# What makes an antibody bind a SET domain better: a mutation-by-mutation walkthrough

The target is the SET domain-containing protein from Brevibacillus.

Target sequence: MLRIEYIEGKGRGVIAAKNIKQGTIIERSPVIVIPQNEIPYIFNTVLINYSFSWGSNETAIALGCGSLYNHSYHPNATYYTRIDDMCIVFQALENIQAGQEITIDYGWHPNAFVWE

Starting antibody Fv, heavy then light, each chain numbered sequentially: VH: DVQLQESGPSLVKPSQTLSLTCSVTGDSVSSGSWSWIRKFPGNRLEYMGYVIPKANIYYNPSLKSRISITRDTSKNQYYLDLNSVTTEDTATYYCANLGLTYWGQGTLVTVSA VL: DIVLTQSPATLSVTPGNSVSLSCRASQSVDILVHWYQQKSHESPRLLIKYASTRESGIPSRFSGSGSGTDFTLSINSVETEDFGMYFCQQMSLYTMTFGGGTKLEIK

Modelled complex:
């Protein structure tokens, strides 16, 4: 269903290998959770750029393709955490044709999550 | 070969909003983590805040009510807004990546009536 | 708030001699201290990360040590290009603060 490809100007991205119907669960990505006290150690590493907010004060690296979806202000997919299942779920917001990049909204706004 | 360049006004009046732009080349704003730092007269550095790709933001508590850091991937830029400035906000402002390995050249902003 | 105290504020040295610059944290920051150099009219440059790891391209005469609250930047055989400001910076939990700096100047 998914293919990882280099996308000029964006690095690696996730491409639909087949048509995906709106509402389809694209991926359930298991996570590696990084505890609050370990987060400062990843700030000078590539890992900080692939991390998701997790719970109230942690971050997580999504396995599979989970950490590789690129941002769009007009995404064709969404994601949400399942804390109890230790995964992040990616779901199609609309029909996605084979060959299209699958994108998510990274949730950029000034006060979405502020670390203290 | 990442390069950052600050742009914006060099003079801002008290009570106004200081707004700066960082233009990034050689890397994608959407996939990186980005900071604002300022240097006051007398060589004191202050880390103002940072953003990371997926909704994690840090603001220095001394600035939290006044600061905003935002991004625009279509222009490959990120921004600093600092509200309600006073003469104490006079400083050289730098954009940089989170790891502080790439810095802009800095832009002096004077707050004066 | 974690306060970083750098000492001395100014250090005068004859080129060829060695110096040590001190950074003390008000509470433990483990090894999460980084060192920067800033010369006149330049942007800061990262020298040492995580207390002791030299950044790529930094001359071997620079070294860092310490953990917890006490950190040292050492410069063996200071060269004329080394004069300028030196800052330590901590990152513990989510906070980032800089020390007040040490000015390294020619004696």

Structures and outcomes alike are computed, not measured: models generated each interface and scored it to predict the effect on binding.

## Heavy CDR-H2 and the light framework

The first variant carried I to W at position 52 and P to W at position 53 in heavy CDR-H2, plus K to L at position 49 in the light framework. With these installed, the binder was predicted to prove inferior, so the starting design remained the best design so far. Heavy I52 had packed on target I48; W52 spread over I39, F43, I48 and T59 and hydrogen-bonded S51. Heavy P53 had touched N49 and Y106, with a backbone hydrogen bond to W108. W53 kept both neighbors and added Y50 and a bond to the N49 backbone, but lost the W108 bond. Heavy S30 and T73 also came off W108. Light position 49 only grazed N44 either way. Two bulky rings side by side may have cost more in fit than they gained in contact.

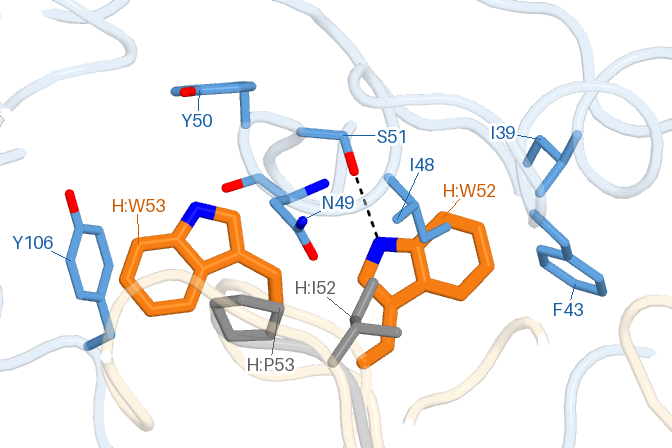
Heavy I52W and P53W near target I39, F43, I48, N49, Y50, S51 and Y106, with old side chains gray, new ones orange and target residues blue. Only one of the repeated predictions is pictured each time, with dashes for its possible hydrogen bonds; the description keeps to bonds found in a majority of the models.

## Light CDR-L1, with heavy CDR-H1 and CDR-H2

The next variant combined S to A at position 30 in heavy CDR-H1 with L to F at position 32 in light CDR-L1. From what the model says, the pair likely had next to no effect on binding, and it was not kept. Heavy A30 still packed on W108, and light F32 still covered P40 and Y41. Nearby, light D30 lost its hydrogen bond to Y41, while light Y50 traded a bond to the N44 backbone for one to the P40 backbone. Leucine and phenylalanine are both hydrophobic, which probably explains why the contact survived.

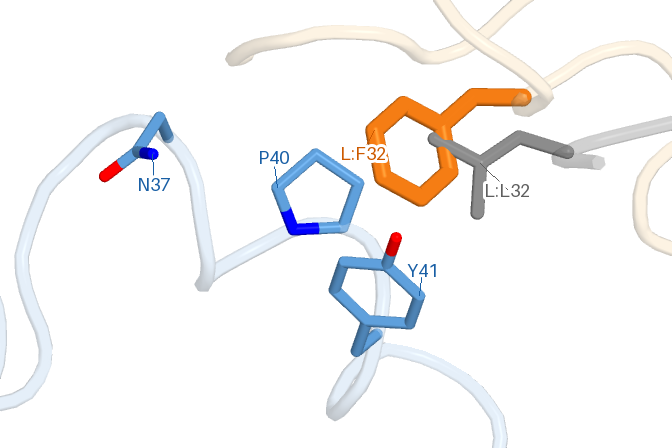
Light L32F beside target N37, P40 and Y41.

Then came Y to W at position 58 in heavy CDR-H2, with L to Y at light position 32. The interface was plausibly about as stable as before, and the best design so far stood. Heavy Y58 had only brushed W115; W58 packed on it, likely because its ring is larger. Light Y32 held P40 and Y41 just as leucine had, with the same changes at light D30 and Y50 as in the previous variant.

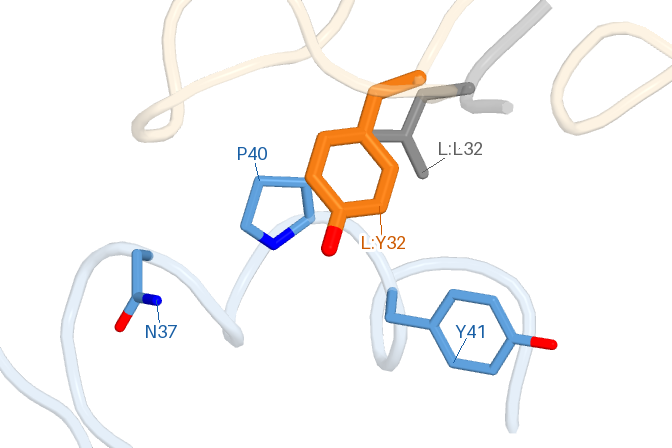
Light L32Y beside target N37, P40 and Y41.

## Heavy CDR-H2 and light CDR-L3

This variant paired I to V at position 57 in heavy CDR-H2 with Y to P at position 94 in light CDR-L3. With both installed, the binder was predicted to prove roughly equivalent, and the mutations were not carried forward. Heavy I57 had packed on P110 and formed backbone-to-backbone hydrogen bonds with F113 and W115; V57 lost those and packed on A112. Light Y94 had hydrogen-bonded Q36 and the N57 backbone while packing on Q36, I39 and E116. Proline, which has no side-chain hydroxyl, kept only E116 and added W115. The contacts alone don't explain why such losses looked nearly neutral, though heavy A55 and N56 both gained contacts with S53.

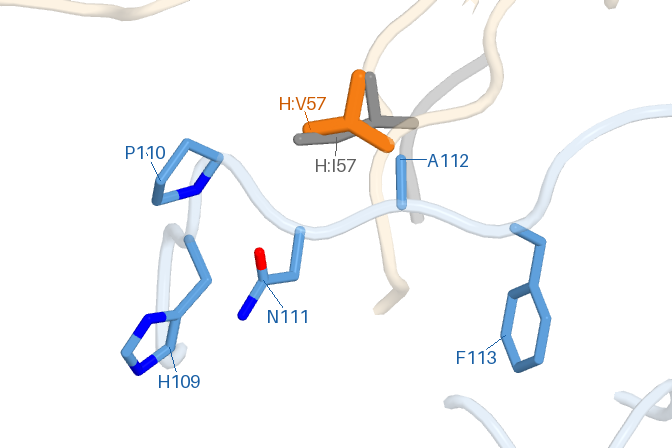
Heavy I57V near target H109, P110, N111, A112 and F113.

## Heavy CDR-H1 and its neighbor in CDR-H2

Next were G to N at position 32 in heavy CDR-H1 and I to L at position 52 in CDR-H2. From what the model says, they likely made little difference to binding, so neither was kept. Heavy G32 had grazed N49, whereas N32 hydrogen-bonded it, as a polar side chain can. L52 stayed on I48 and gained a backbone hydrogen bond to W108. Against that, heavy S30 and T73 left W108, which may have evened things out.

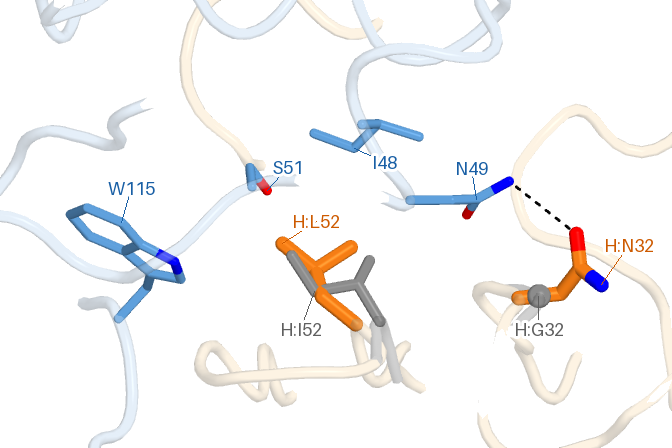
Heavy G32N and I52L near target I48, N49, S51 and W115.

The following variant had S to L at position 28 and G to S at position 32, both in heavy CDR-H1. The interface was plausibly more stable, and this became the best design so far, with both mutations carried forward. Heavy S28 had scarcely reached G9; L28 packed on G9 and K10. S32 still only skimmed N49. The extra hydrophobic surface at position 28 is a reasonable explanation, but the two mutations were never separated.

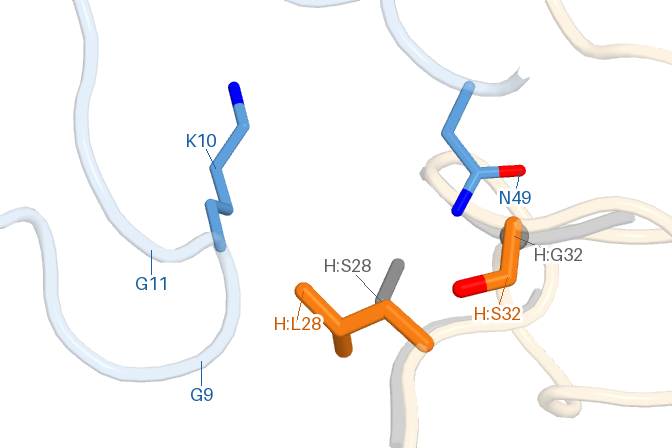
Heavy S28L and G32S near target G9, K10, G11 and N49.

## Heavy S33 and the residues around it

Here S to Y at position 33 in heavy CDR-H1 was joined by K to F at position 54 in CDR-H2. With them installed, the binder was predicted to prove far inferior, and it was dropped. S33 had hydrogen-bonded N49 through both its backbone and its side chain; Y33 held nothing steadily. F54 kept S51, F52 and Y106 but swapped Y50 for Y79. The whole pose shifted, with L28 leaving G9 and K10 and I52 leaving I48. Tyrosine is much larger than serine, so it may simply not have fitted.

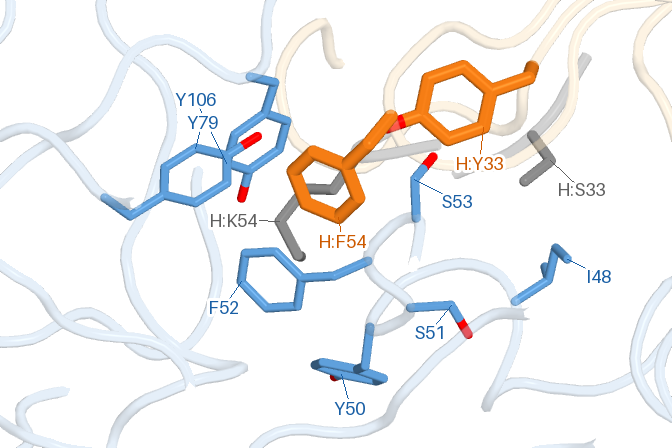
Heavy S33Y and K54F near target I48, Y50, S51, F52, S53, Y79 and Y106.

Another variant put S to K at heavy position 33, G to N at position 99 in heavy CDR-H3, and Y to G at position 50 in light CDR-L2. From what the model says, the trio likely diminished binding severely, and it was discarded. K33 packed on I48 but lost both hydrogen bonds to N49. N99 packed on N44, which G99 had barely met. Light Y50 had bonded to the Y41 backbone and packed on Y41 and N44; glycine, with no side chain, kept none of that. Which loss mattered most can't be told.

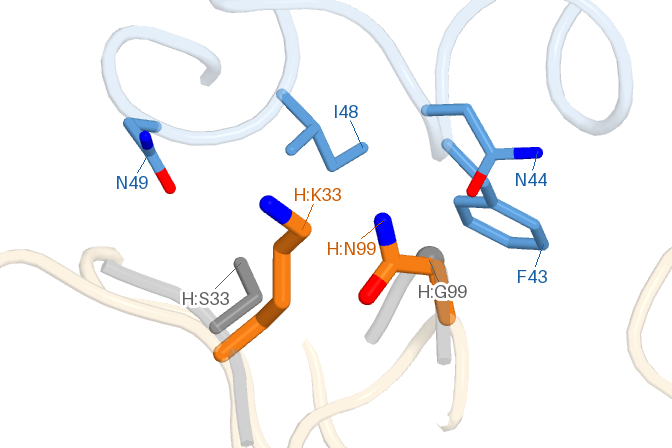
Heavy S33K and G99N near target F43, N44, I48 and N49.

## The heavy CDR-H2 turn and light CDR-L2 and CDR-L3

This variant combined N to G at position 56 in heavy CDR-H2 with S to M at position 92 in light CDR-L3. The interface was plausibly more stable, and both mutations entered the best design so far. Heavy N56 had made a backbone hydrogen bond to S53; G56 merely skirted F113 and W115. Its neighbors did more: A55 packed on S51 and made a backbone bond to W115, and I57 regained a backbone pairing with W115. Glycine's flexibility may have let them settle. Light M92, like S92, just grazed P40.

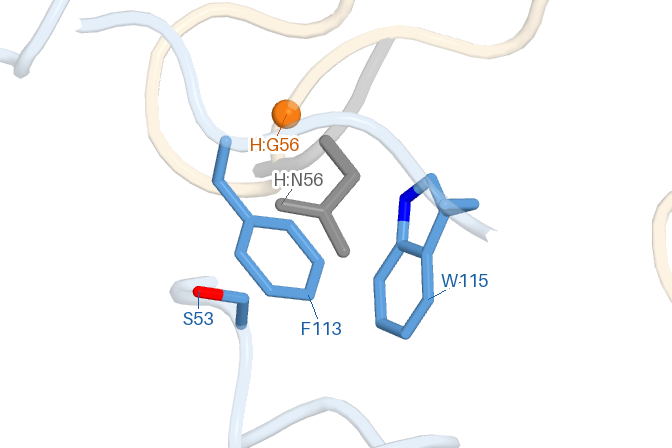
Heavy N56G near target S53, F113 and W115.

The next set was I to L at heavy position 52, Y to L at light position 50 and L to S at position 93 in light CDR-L3. With these installed, the binder was predicted to prove superior, and all three were carried forward. L52 packed on I48 as isoleucine had. Light L50 gave up tyrosine's bond to the Y41 backbone and its packing on N44, and S93 let go of Q36. In return, light H34 hydrogen-bonded N44, light D30 packed on Y41 and heavy S30 packed on W108. These contacts don't clearly account for the gain.

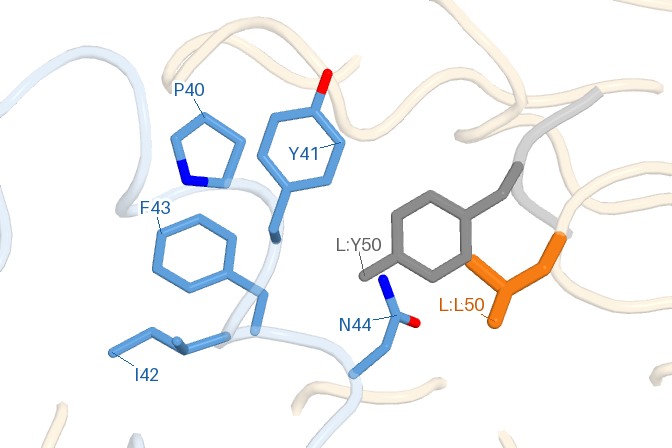
Light Y50L near target P40, Y41, I42, F43 and N44.

## Heavy CDR-H1 and CDR-H2 revisited

One variant brought L to W at heavy position 28, A to S at heavy position 55 and L to Y at light position 32. From what the model says, they likely diminished binding, so the best design so far was unchanged. W28 packed on G9 as well as K10. S55 gave up A55's backbone bonds to S51 and W115 for a side-chain bond to S51 and packing on F52. Light Y32 swapped P40 for N44. Heavy Y59 left V114 and heavy L98 left F43, and those lost hydrophobic contacts may have contributed.

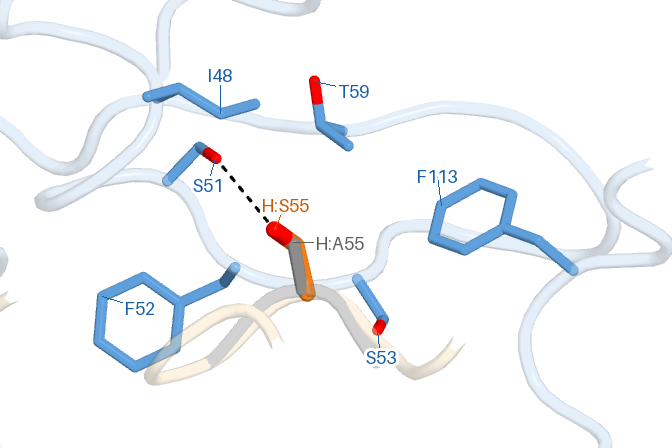
Heavy A55S near target I48, S51, F52, S53, T59 and F113.

Then K to Y at position 54 and Y to M at position 59, both in heavy CDR-H2, were tried. The interface was plausibly much less stable, and the variant was rejected. K54 had packed on Y50, F52 and Y106 and paired backbone to backbone with S53. Y54 lost that pairing but added S51, S67 and bonds to the backbones of S67, L68 and Y69. M59 stayed on V114. On the light chain, M92 and Y94 lost contacts with Y41, Q36 and P40. The richer contacts at position 54 don't explain the drop; losing lysine's positive charge may be part of it.

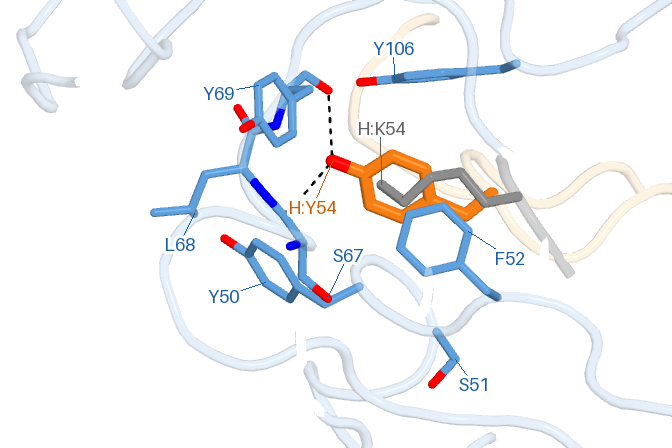
Heavy K54Y near target Y50, S51, F52, S67, L68, Y69 and Y106.

## Light M91 and the edges of the heavy loops

This variant held S to T at heavy position 31, Y to F at heavy position 58 and M to D at position 91 in light CDR-L3. With them installed, the binder was predicted to prove about equivalent, and they were not kept. Light M91 had packed on F43; D91 hydrogen-bonded N44 instead. T31 made only glancing contacts, and F58 loosened its hold on W115. The new polar bond may have offset the lost hydrophobic packing.

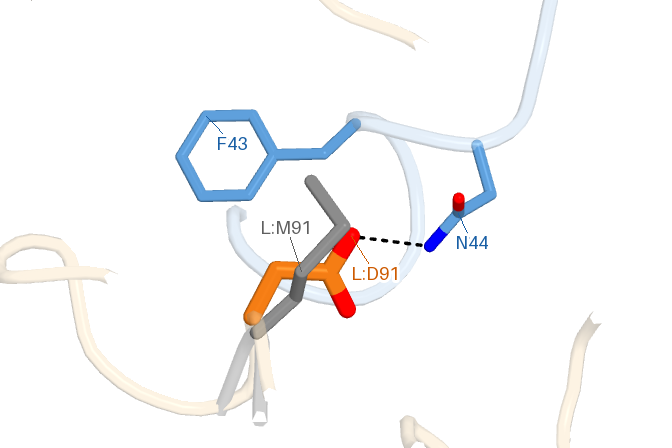
Light M91D near target F43 and N44.

Next, S to Q at position 30 and S to N at position 32 were made in heavy CDR-H1. From what the model says, they likely had almost no effect on binding, and they were left out. Q30 packed on W108 as serine had, and N32 hydrogen-bonded N49 where S32 had only grazed it. That extra polar bond apparently added little.

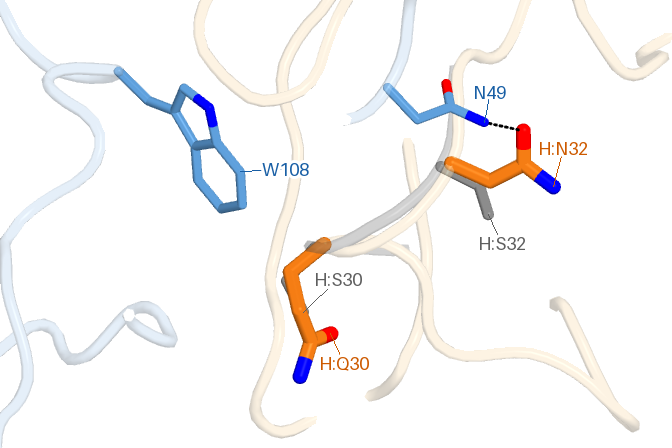
Heavy S30Q and S32N near target N49 and W108.

Another variant joined G to A at heavy position 99 with M to A at light position 91. The interface was plausibly as stable as before, and neither mutation was adopted. A99 barely met N44. Light A91, too small to replace methionine's packing, lost F43, and light Y94 lost its contacts with Q36 and P40. Why this cost so little isn't clear from the contacts.

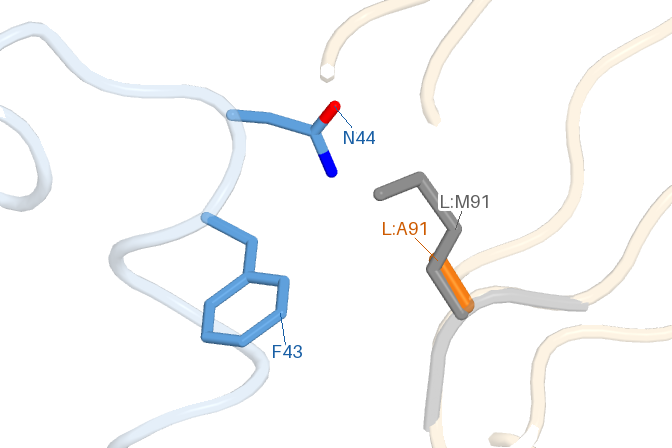
Light M91A near target F43 and N44.

Then S to Q at heavy position 33 went in with I to L at heavy position 57. With both installed, the binder was predicted to prove far inferior, and the best design so far stood. Q33 lost both of serine's bonds to N49. L57 kept its backbone bonds to F113 and W115 and its packing on A112, and added V114. Elsewhere, heavy K64 lost a salt bridge with E116, and heavy L98 left I48. The larger side chain at position 33 may have disturbed the close fit there.

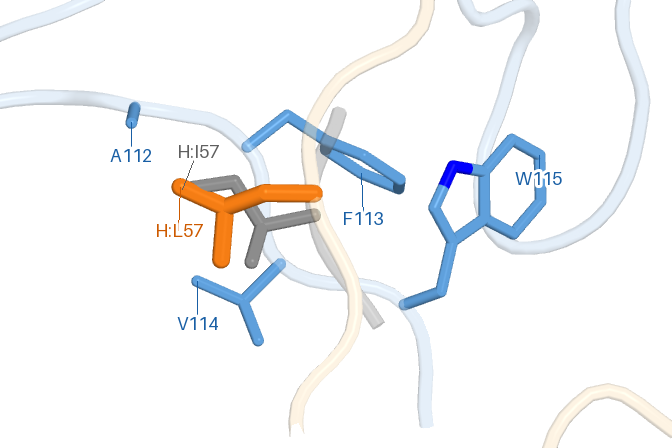
Heavy I57L near target A112, F113, V114 and W115.

## The best design, and what this target wants

The overall best carried S28L, G32S, I52L and N56G in the heavy chain and Y50L, S92M and L93S in the light chain. It was predicted to bind far better than the start.

Best design: VH: DVQLQESGPSLVKPSQTLSLTCSVTGDLVSSSSWSWIRKFPGNRLEYMGYVLPKAGIYYNPSLKSRISITRDTSKNQYYLDLNSVTTEDTATYYCANLGLTYWGQGTLVTVSA VL: DIVLTQSPATLSVTPGNSVSLSCRASQSVDILVHWYQQKSHESPRLLIKLASTRESGIPSRFSGSGSGTDFTLSINSVETEDFGMYFCQQMMSYTMTFGGGTKLEIK

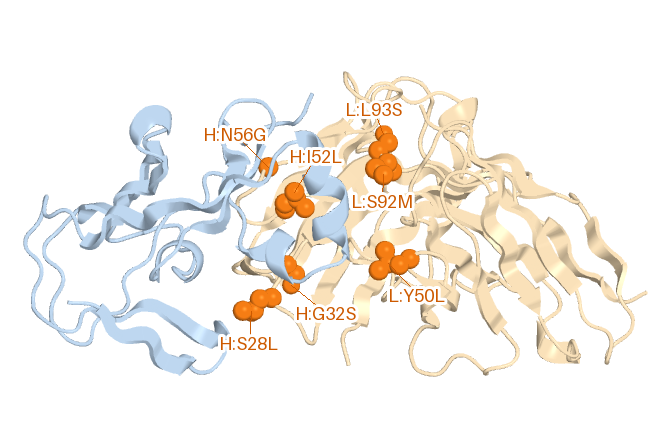
The whole final complex, with the target pale blue, the binder pale orange and the side chains that differ from the start shown as orange spheres.

The predictions most consistently favor a small, polar serine at heavy position 33, bonded to target N49. Tyrosine, lysine and glutamine there all came out far worse, though always with partner mutations. Lysine at heavy position 54, beside Y50, F52 and Y106, also looks worth keeping: both aromatic replacements fell in far worse variants, again in company.

Around these, the predictions favor leucine at heavy position 28 against K10, and a modest aliphatic side chain at heavy position 52 over I48. Tryptophan at either position appeared only in worse combinations. Glycine at heavy position 56 and leucine at light position 50 arrived in improved sets, so their separate contributions remain uncertain.

Other positions look forgiving. Heavy position 30 took alanine or glutamine beside W108, and light position 91 took aspartate or alanine near F43, with little predicted change. Light position 32 suits a hydrophobic or aromatic side chain against P40 and Y41, although tyrosine was also part of one worse set. The main thing to avoid is judging a mutation by its contact count: several variants gained contacts and were still predicted to bind worse.